The target was N-alpha-acetyltransferase 40 from Baetidae: MGKSSKKWKENRMQRKEEIARIAKAQALVNAAKKQDNPLDKLSAFQKFSKDGLEVTISFCKAPDMNDKLKTEVMDLMRTNMKETYAQSDWGWKEKEKSEELFDEDAWYLLANDDKNGSMVAFSHFRFDMDEGRPVLYCYELQLNESTRRKGLGRRMMQVLEMFSWQANMEKIVLTILKNNPDAKAFFSAMKYELDETSPEDEFDETYCYEILSKERKIKTPQ

The starting design was a 90-residue minibinder: DDEADALRAAIEALLERIEDEDSEAMEAAKAFLRAALAALSGEDAEEQAKRAKREFRRIKPHRGRSIKHDIMQELEQLLMQFYIIFNYGR

Here is the predicted structure of the unmutated complex.
Amino acid sequence: MGKSSKKWKENRMQRKEEIARIAKAQALVNAAKKQDNPLDKLSAFQKFSKDGLEVTISFCKAPDMNDKLKTEVMDLMRTNMKETYAQSDWGWKEKEKSEELFDEDAWYLLANDDKNGSMVAFSHFRFDMDEGRPVLYCYELQLNESTRRKGLGRRMMQVLEMFSWQANMEKIVLTILKNNPDAKAFFSAMKYELDETSPEDEFDETYCYEILSKERKIKTPQ
Amino acid sequence: DDEADALRAAIEALLERIEDEDSEAMEAAKAFLRAALAALSGEDAEEQAKRAKREFRRIKPHRGRSIKHDIMQELEQLLMQFYIIFNYGR
């Protein structure tokens, strides 16, 4: 009847609770992935106008992208990041990046210039599990040079944040390369912080990347 | 117990499937799986569990890149099963 018997009962209860928590988290991710278009309910956020820039933000899933759009996405990715990747431990691996960008699970926010229809920014994101937690993982946020520093990137991340919280994700997670300090400054200004899973540098082992996240401010009781 | 045996078998099966993969991400995946097996064997279990967690987190930035989606999902599921068994089943 002592501490040993009580400890066994507590462990069995805690085990069942953790299994249930993880199953609920997985169900939230699965439900989020069944959505047709999460942007449909956010009509006020589909138009962006500032400093002569007039942009429409839209949503699509990678399987619905035509070849022209895929080429535009890869071209912008290459323009913005090829050199940065090449100067990092990861290197630039075109085939791997293409497979990532156009994976059947990849979802996109697209920003198009209203005047000429050209894509001027995109974000690649996914709903996923991250060490048992339901998250929105932001794989990319890429703007062409002429649209930067006008608030479009902030607007696109705000849309992803609304997607995440409305789908009951616990956090948004992303990875940045350390040789890209503008990315660090941008996400820090948006109150992203070092994620608990980000590795710490040591004397004989350093990492070319950091993992950043923003937590949901109010958690639903479980 | 039977759940730990099932987890060991699942870890060993994935190790066999990825044995010949040599990328940095796949080496971290194999190191995670080996540390988890060692932790389940009982000797130095807490140190091996810490190593398994550390090695798994080295895979994370490669998800959807150099690690195929199905492999990454399986690794995530094995990690969670491992945490449950190690923290609450032993």

All structures and binding effects described here were predicted by computer, and none was measured at the bench.

The first mutant carried p.Lys60His, p.Tyr88Asp and p.Gly89Asp. Binder Lys60 had formed salt bridges with target Asp130 and Asp195, while the other two residues lay against target Arg15. The modelled interaction got far weaker. His60 hydrogen-bonded to target Tyr137 but made neither bridge, and both new aspartates lacked steady partners, so either site could have been responsible.

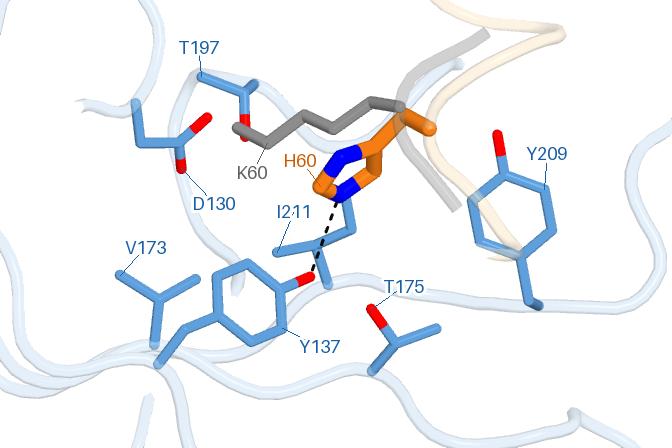
The p.Lys60His edit, with the old side chain gray, the new one orange, and target residues including Asp130 and Tyr137 blue. In every panel, a dashed line is a polar contact in that particular model; the description keeps to bonds found in a majority of the models.

Next, p.Leu79Tyr replaced a helix 4 leucine that rested on target Glu131. This was a better predicted binder and became the parent. Tyr79 kept the same partner; perhaps its broad ring and polar tip suited that charged neighbor better.

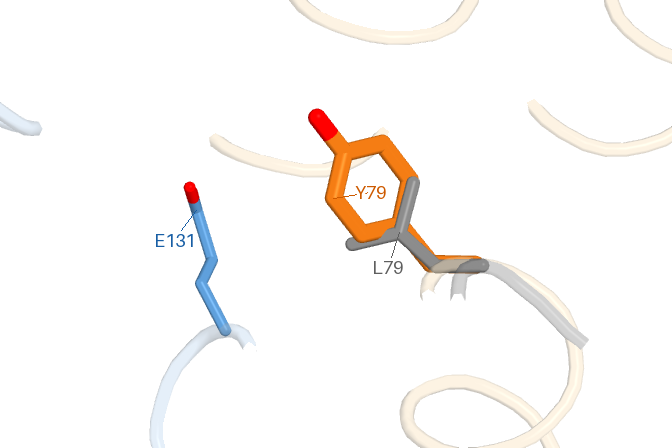
The p.Leu79Tyr edit beside target Glu131.

Then came p.Glu3Trp, p.Arg65Lys, p.Tyr79Asn and p.Tyr88Gln. Binder Glu3 and Tyr88 had engaged target Arg15, Tyr79 had covered target Glu131, and Arg65 had touched target Tyr85, Trp90 and Glu100. The mutant was a far poorer predicted binder. It could not be placed reliably on the target, leaving the cause unknown.

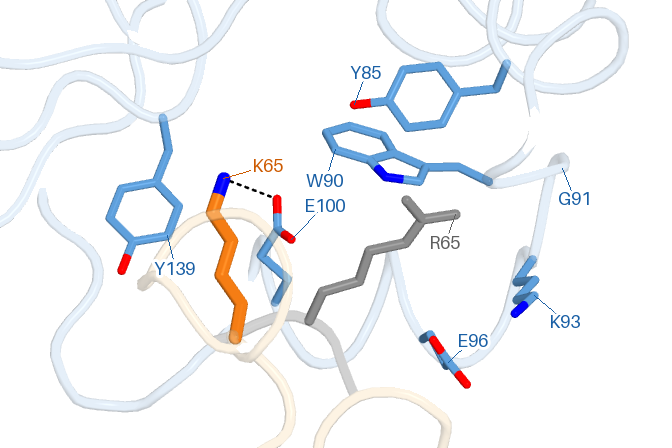
The p.Arg65Lys edit near target Tyr85, Trp90 and Glu100.

Another mutant combined p.Arg65Phe, p.Glu74Val and p.Gly89Asp. The loop arginine had lain against target Tyr85, Trp90 and Glu100, the glutamate had no steady partner, and the glycine had grazed target Arg15. The modelled interaction was essentially unchanged, and the parent stayed. Phe65 met target Glu96 and Glu100, and Asp89 formed a salt bridge with target Arg15, so gains and losses may have cancelled.

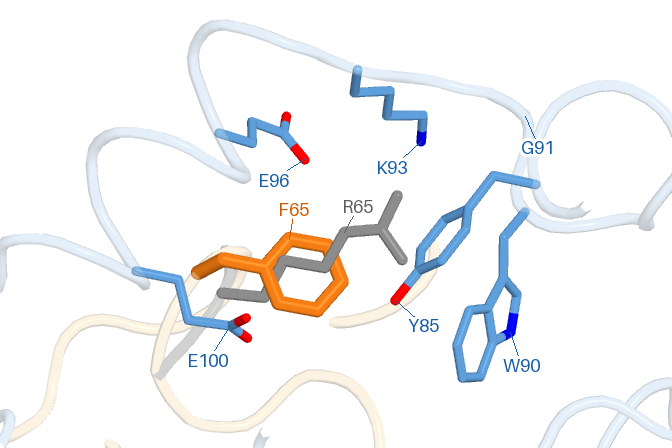
The p.Arg65Phe edit near target Trp90, Glu96 and Glu100.

In helix 4, p.Met80Arg and p.Ile84Phe altered a methionine touching target Ile22, Glu131 and Gly132, and an isoleucine touching target Arg15, Glu18, Ile19 and Ile22. The modelled interaction weakened sharply. Phe84 kept its neighbors, but Arg80 retained only target Ile22. Added charge or bulk probably fitted this partly hydrophobic patch badly.

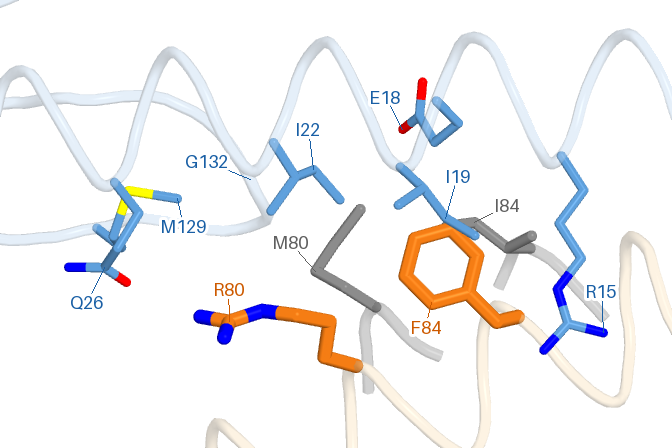
The p.Met80Arg and p.Ile84Phe edits beside target Ile19 and Ile22.

The pairing of p.Arg65Leu with p.Gly89Asp revisited the arginine on target Tyr85, Trp90 and Glu100 and the glycine near target Arg15. The modelled interaction got stronger, and both edits were kept. Leu65 lay against target Lys97 and Glu100, and Asp89 again paired with target Arg15. That bridge may have helped, as may removing a positive charge near a lysine, although the phenylalanine mutant had done both without a net gain.

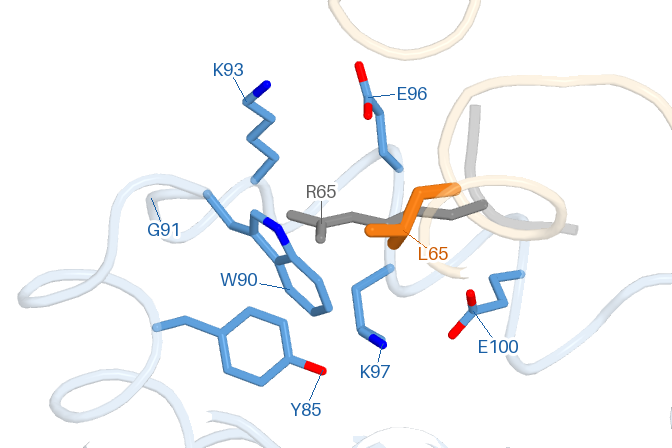
The p.Arg65Leu edit near target Lys97 and Glu100.

On this parent came p.Ser66Gln, p.Glu76Leu and p.Tyr88His. Binder Ser66 had brushed target Glu96, Glu76 had hydrogen-bonded to the backbone of target Glu131 and Gly132, and Tyr88 had covered target Gln14, Arg15 and Glu18. A much poorer predicted binder resulted. Gln66 reached the backbone of target Trp90, but Leu76 disengaged and His88 lost target Glu18. Leucine's side chain cannot accept hydrogen bonds, which plausibly contributed.

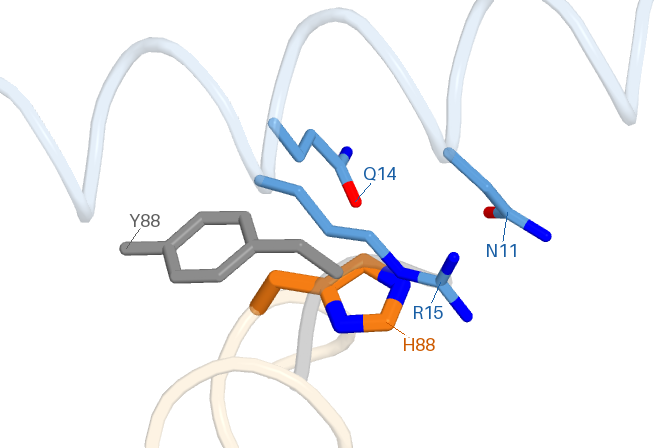
The p.Tyr88His edit near target Gln14 and Arg15, with the old binder laid onto the new pose.

The single edit p.Phe56Asn removed a helix 3 ring that leaned on target Glu131. The modelled interaction got weaker. Asn56 found no steady partner, and binder Arg57, Arg58 and Lys60 each lost contacts, suggesting that the ring helped seat the helix.

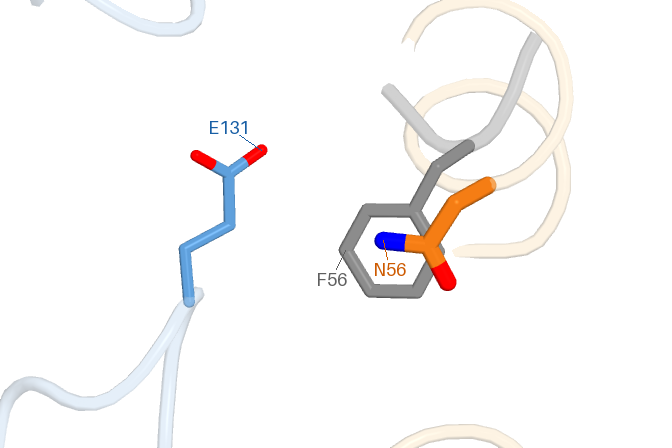
The p.Phe56Asn edit beside target Glu131.

The next mutant carried p.Arg54Tyr, p.Gly64Leu, p.His69Tyr and p.Glu76Asp. The first three positions had only skimmed the target, whereas Glu76 had held its Glu131 and Gly132 backbone. This was a far poorer predicted binder. The three larger residues all gained contacts, but Asp76 bonded only to target Glu131. Its shorter reach may have outweighed those gains, though it was not tested alone.

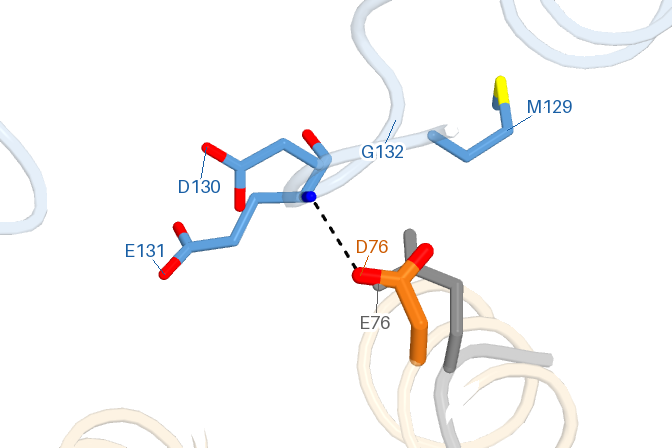
The p.Glu76Asp edit beside target Glu131 and Gly132.

Then p.Arg58Lys, p.Pro61Gly, p.Leu65Asn and p.His69Trp arrived together. The old residues had touched, respectively, target Tyr207; Trp90 and Tyr209; Lys97 and Glu100; and, faintly, the area around Asp105. The modelled interaction strengthened, making this the parent. Trp69 lay across target Asp105, Arg126 and Asp128, hydrogen-bonding to the first. Lys58 paired with target Glu205, Asn65 met target Trp90 and Glu100, and Gly61 made little contact. The indole's fuller coverage and the salt bridge were both plausible contributors.

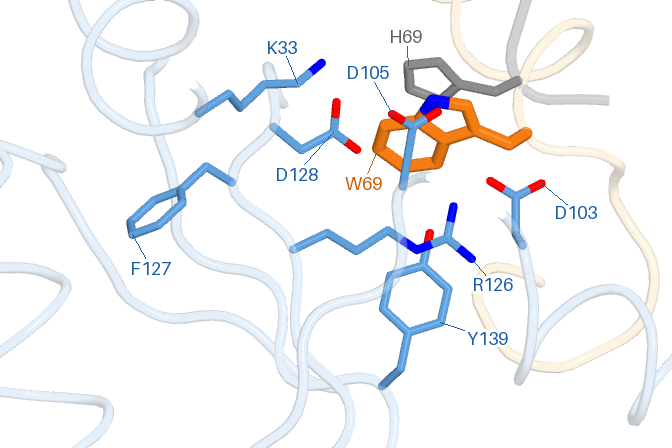
The p.His69Trp edit among target Asp105, Arg126 and Asp128.

With p.Lys60His and p.Trp69Phe, the binder exchanged a lysine bridging target Asp130 and Glu131 and the tryptophan bonded to target Asp105. It became a poorer predicted binder. His60 hydrogen-bonded to target Asp130, while Phe69 preserved the packing without the hydrogen bond. Losing the charge, the indole's donor or both probably mattered.

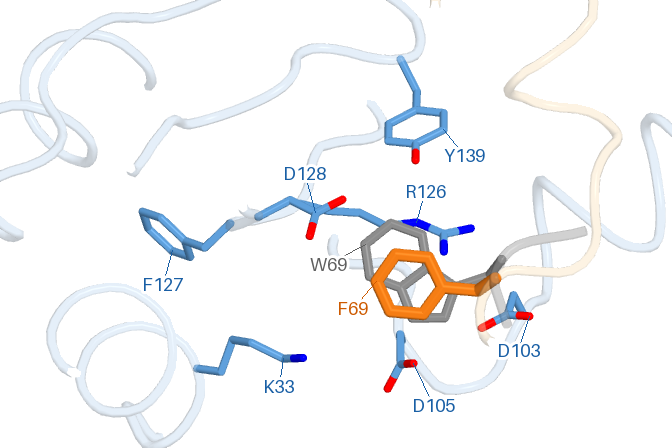
The p.Trp69Phe edit among target Asp105, Arg126 and Asp128.

The edits p.Arg57Gln, p.Lys60Tyr and p.Glu76Asp surrounded target Glu131, which the arginine and lysine had held by salt bridges and the glutamate through its backbone. The modelled interaction became much weaker. Gln57 and Tyr60 still hydrogen-bonded there, but Asp76 scarcely reached. Neutral replacements and a shortened side chain apparently served this acidic loop less well.

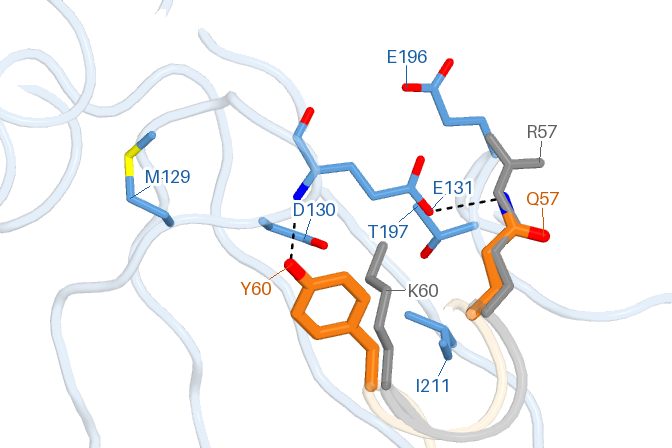
The p.Arg57Gln and p.Lys60Tyr edits near target Asp130 and Glu131.

Next were p.Arg54Lys, p.His62Met and p.Gly64Ser. Binder Arg54 had bridged target Glu202 and Glu205, His62 had touched target Trp90, and the Gly64 backbone had bonded to target Tyr85, Lys97 and Glu100. This mutant was a better predicted binder and replaced the parent. Lys54 kept both bridges, Met62 spanned target Trp90 and Tyr209, and Ser64 kept the bond to target Lys97 while meeting Tyr139. Extra packing against these target aromatics may have explained the gain.

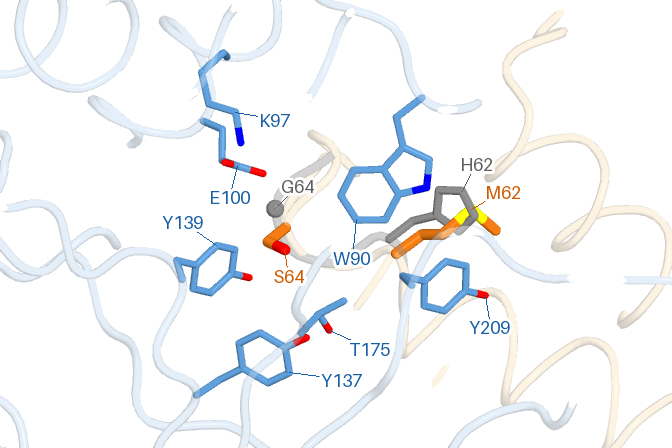
The p.His62Met and p.Gly64Ser edits among target Trp90, Tyr139 and Tyr209.

In helix 3, p.Lys60Tyr and p.Gly61Val changed the lysine paired with target Asp130 and a glycine whose backbone bonded to target Thr175. The modelled interaction got far weaker. Tyr60 touched target Asp130 without a salt bridge, and Val61 pressed against target Trp90, Tyr209 and Ile211. Although binder Arg57 took over the bridge, the added bulk may have disturbed the fit.

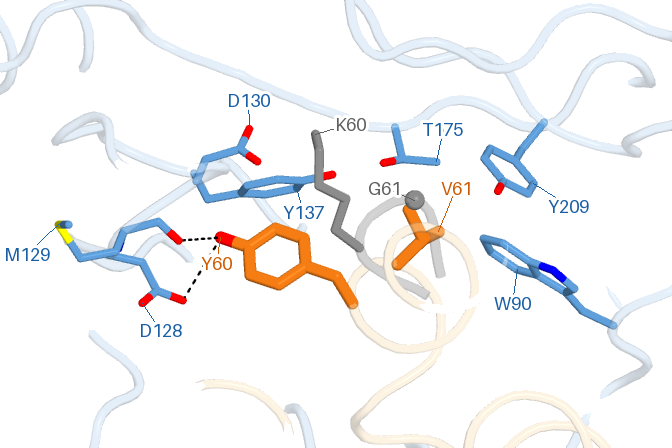
The p.Lys60Tyr and p.Gly61Val edits near target Asp130, Thr175 and Tyr209.

Another mutant joined p.Met26Ala, p.Ser66Asn, p.Glu76Tyr and p.Tyr83Leu. Binder Met26 had no steady target contact; the others had hydrogen-bonded, respectively, to target Glu96 and Glu100, Glu131 and Gly132, and Glu18. It was a much poorer predicted binder. The binder shifted, and the three interface replacements made only glancing contacts, suggesting that those bonds had helped position it.

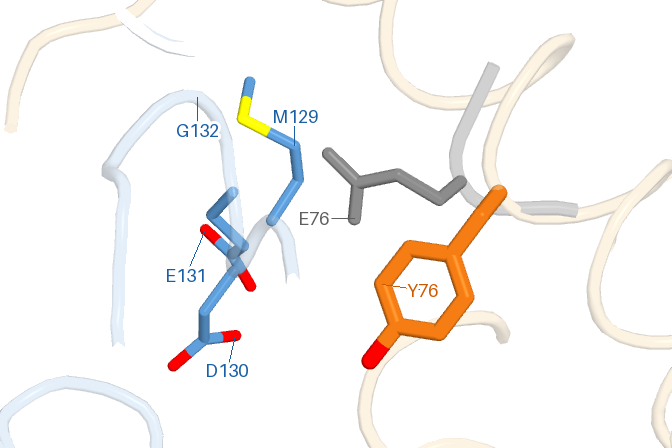
The p.Glu76Tyr edit beside target Met129 through Gly132.

Then came p.Lys54Ala, p.Lys60Asn, p.Ser66Lys and p.Tyr83Asn. The lysines had bridged target Glu202, Glu205 and Asp130, while the serine and tyrosine had bonded to target Glu96 and Glu18. The modelled interaction weakened greatly. Ala54 and Asn83 disengaged, Asn60 only hydrogen-bonded to target Asp130, and Lys66 approached target Lys93. Lost attraction and new repulsion probably combined.

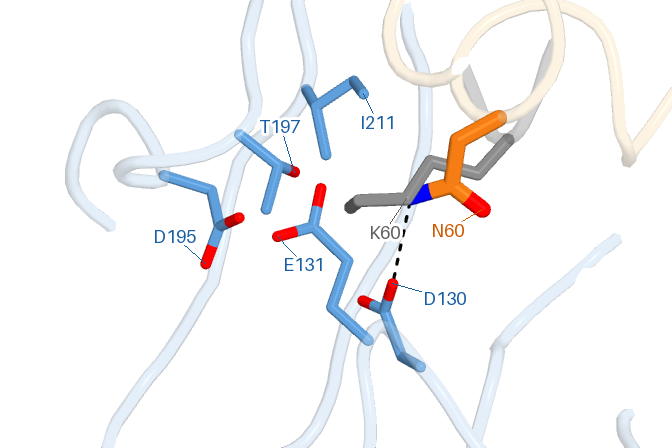
The p.Lys60Asn edit near target Asp130 and Thr197.

The best design, a far better predicted binder than the start, carried p.Arg54Lys, p.Arg58Lys, p.Pro61Gly, p.His62Met, p.Gly64Ser, p.Arg65Asn, p.His69Trp, p.Leu79Tyr and p.Gly89Asp: DDEADALRAAIEALLERIEDEDSEAMEAAKAFLRAALAALSGEDAEEQAKRAKKEFRKIKGMRSNSIKWDIMQELEQLYMQFYIIFNYDR

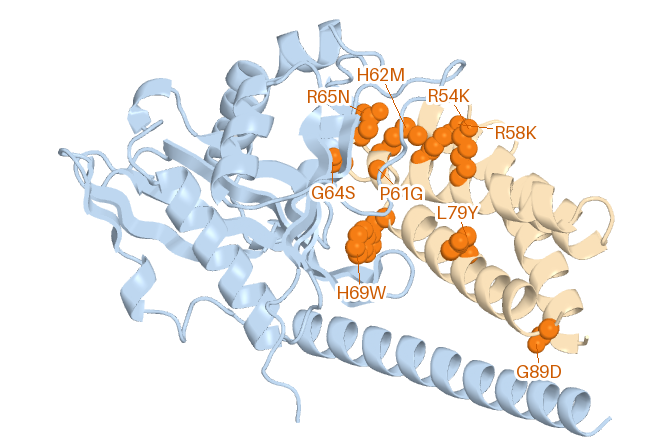
The final complex, with the target pale blue, the binder pale orange and side chains differing from the start as orange spheres.

Overall, the predictions favored positive side chains at binder positions 54, 57, 58 and 60, facing target Asp130, Glu131, Glu202 and Glu205, and a full-length glutamate at binder 76 to reach the target backbone. They favored aromatic rings at binder 56, 69, 79, 83 and 88, hydrophobic Met62, Met80 and Ile84, small residues at 61, 64 and 66, and Asp89 opposite target Arg15. They argued against extra charge or bulk beside target Ile22 and, most consistently, against replacing binder Lys60 or Glu76: every such mutant was a poorer predicted binder, although each also carried other edits.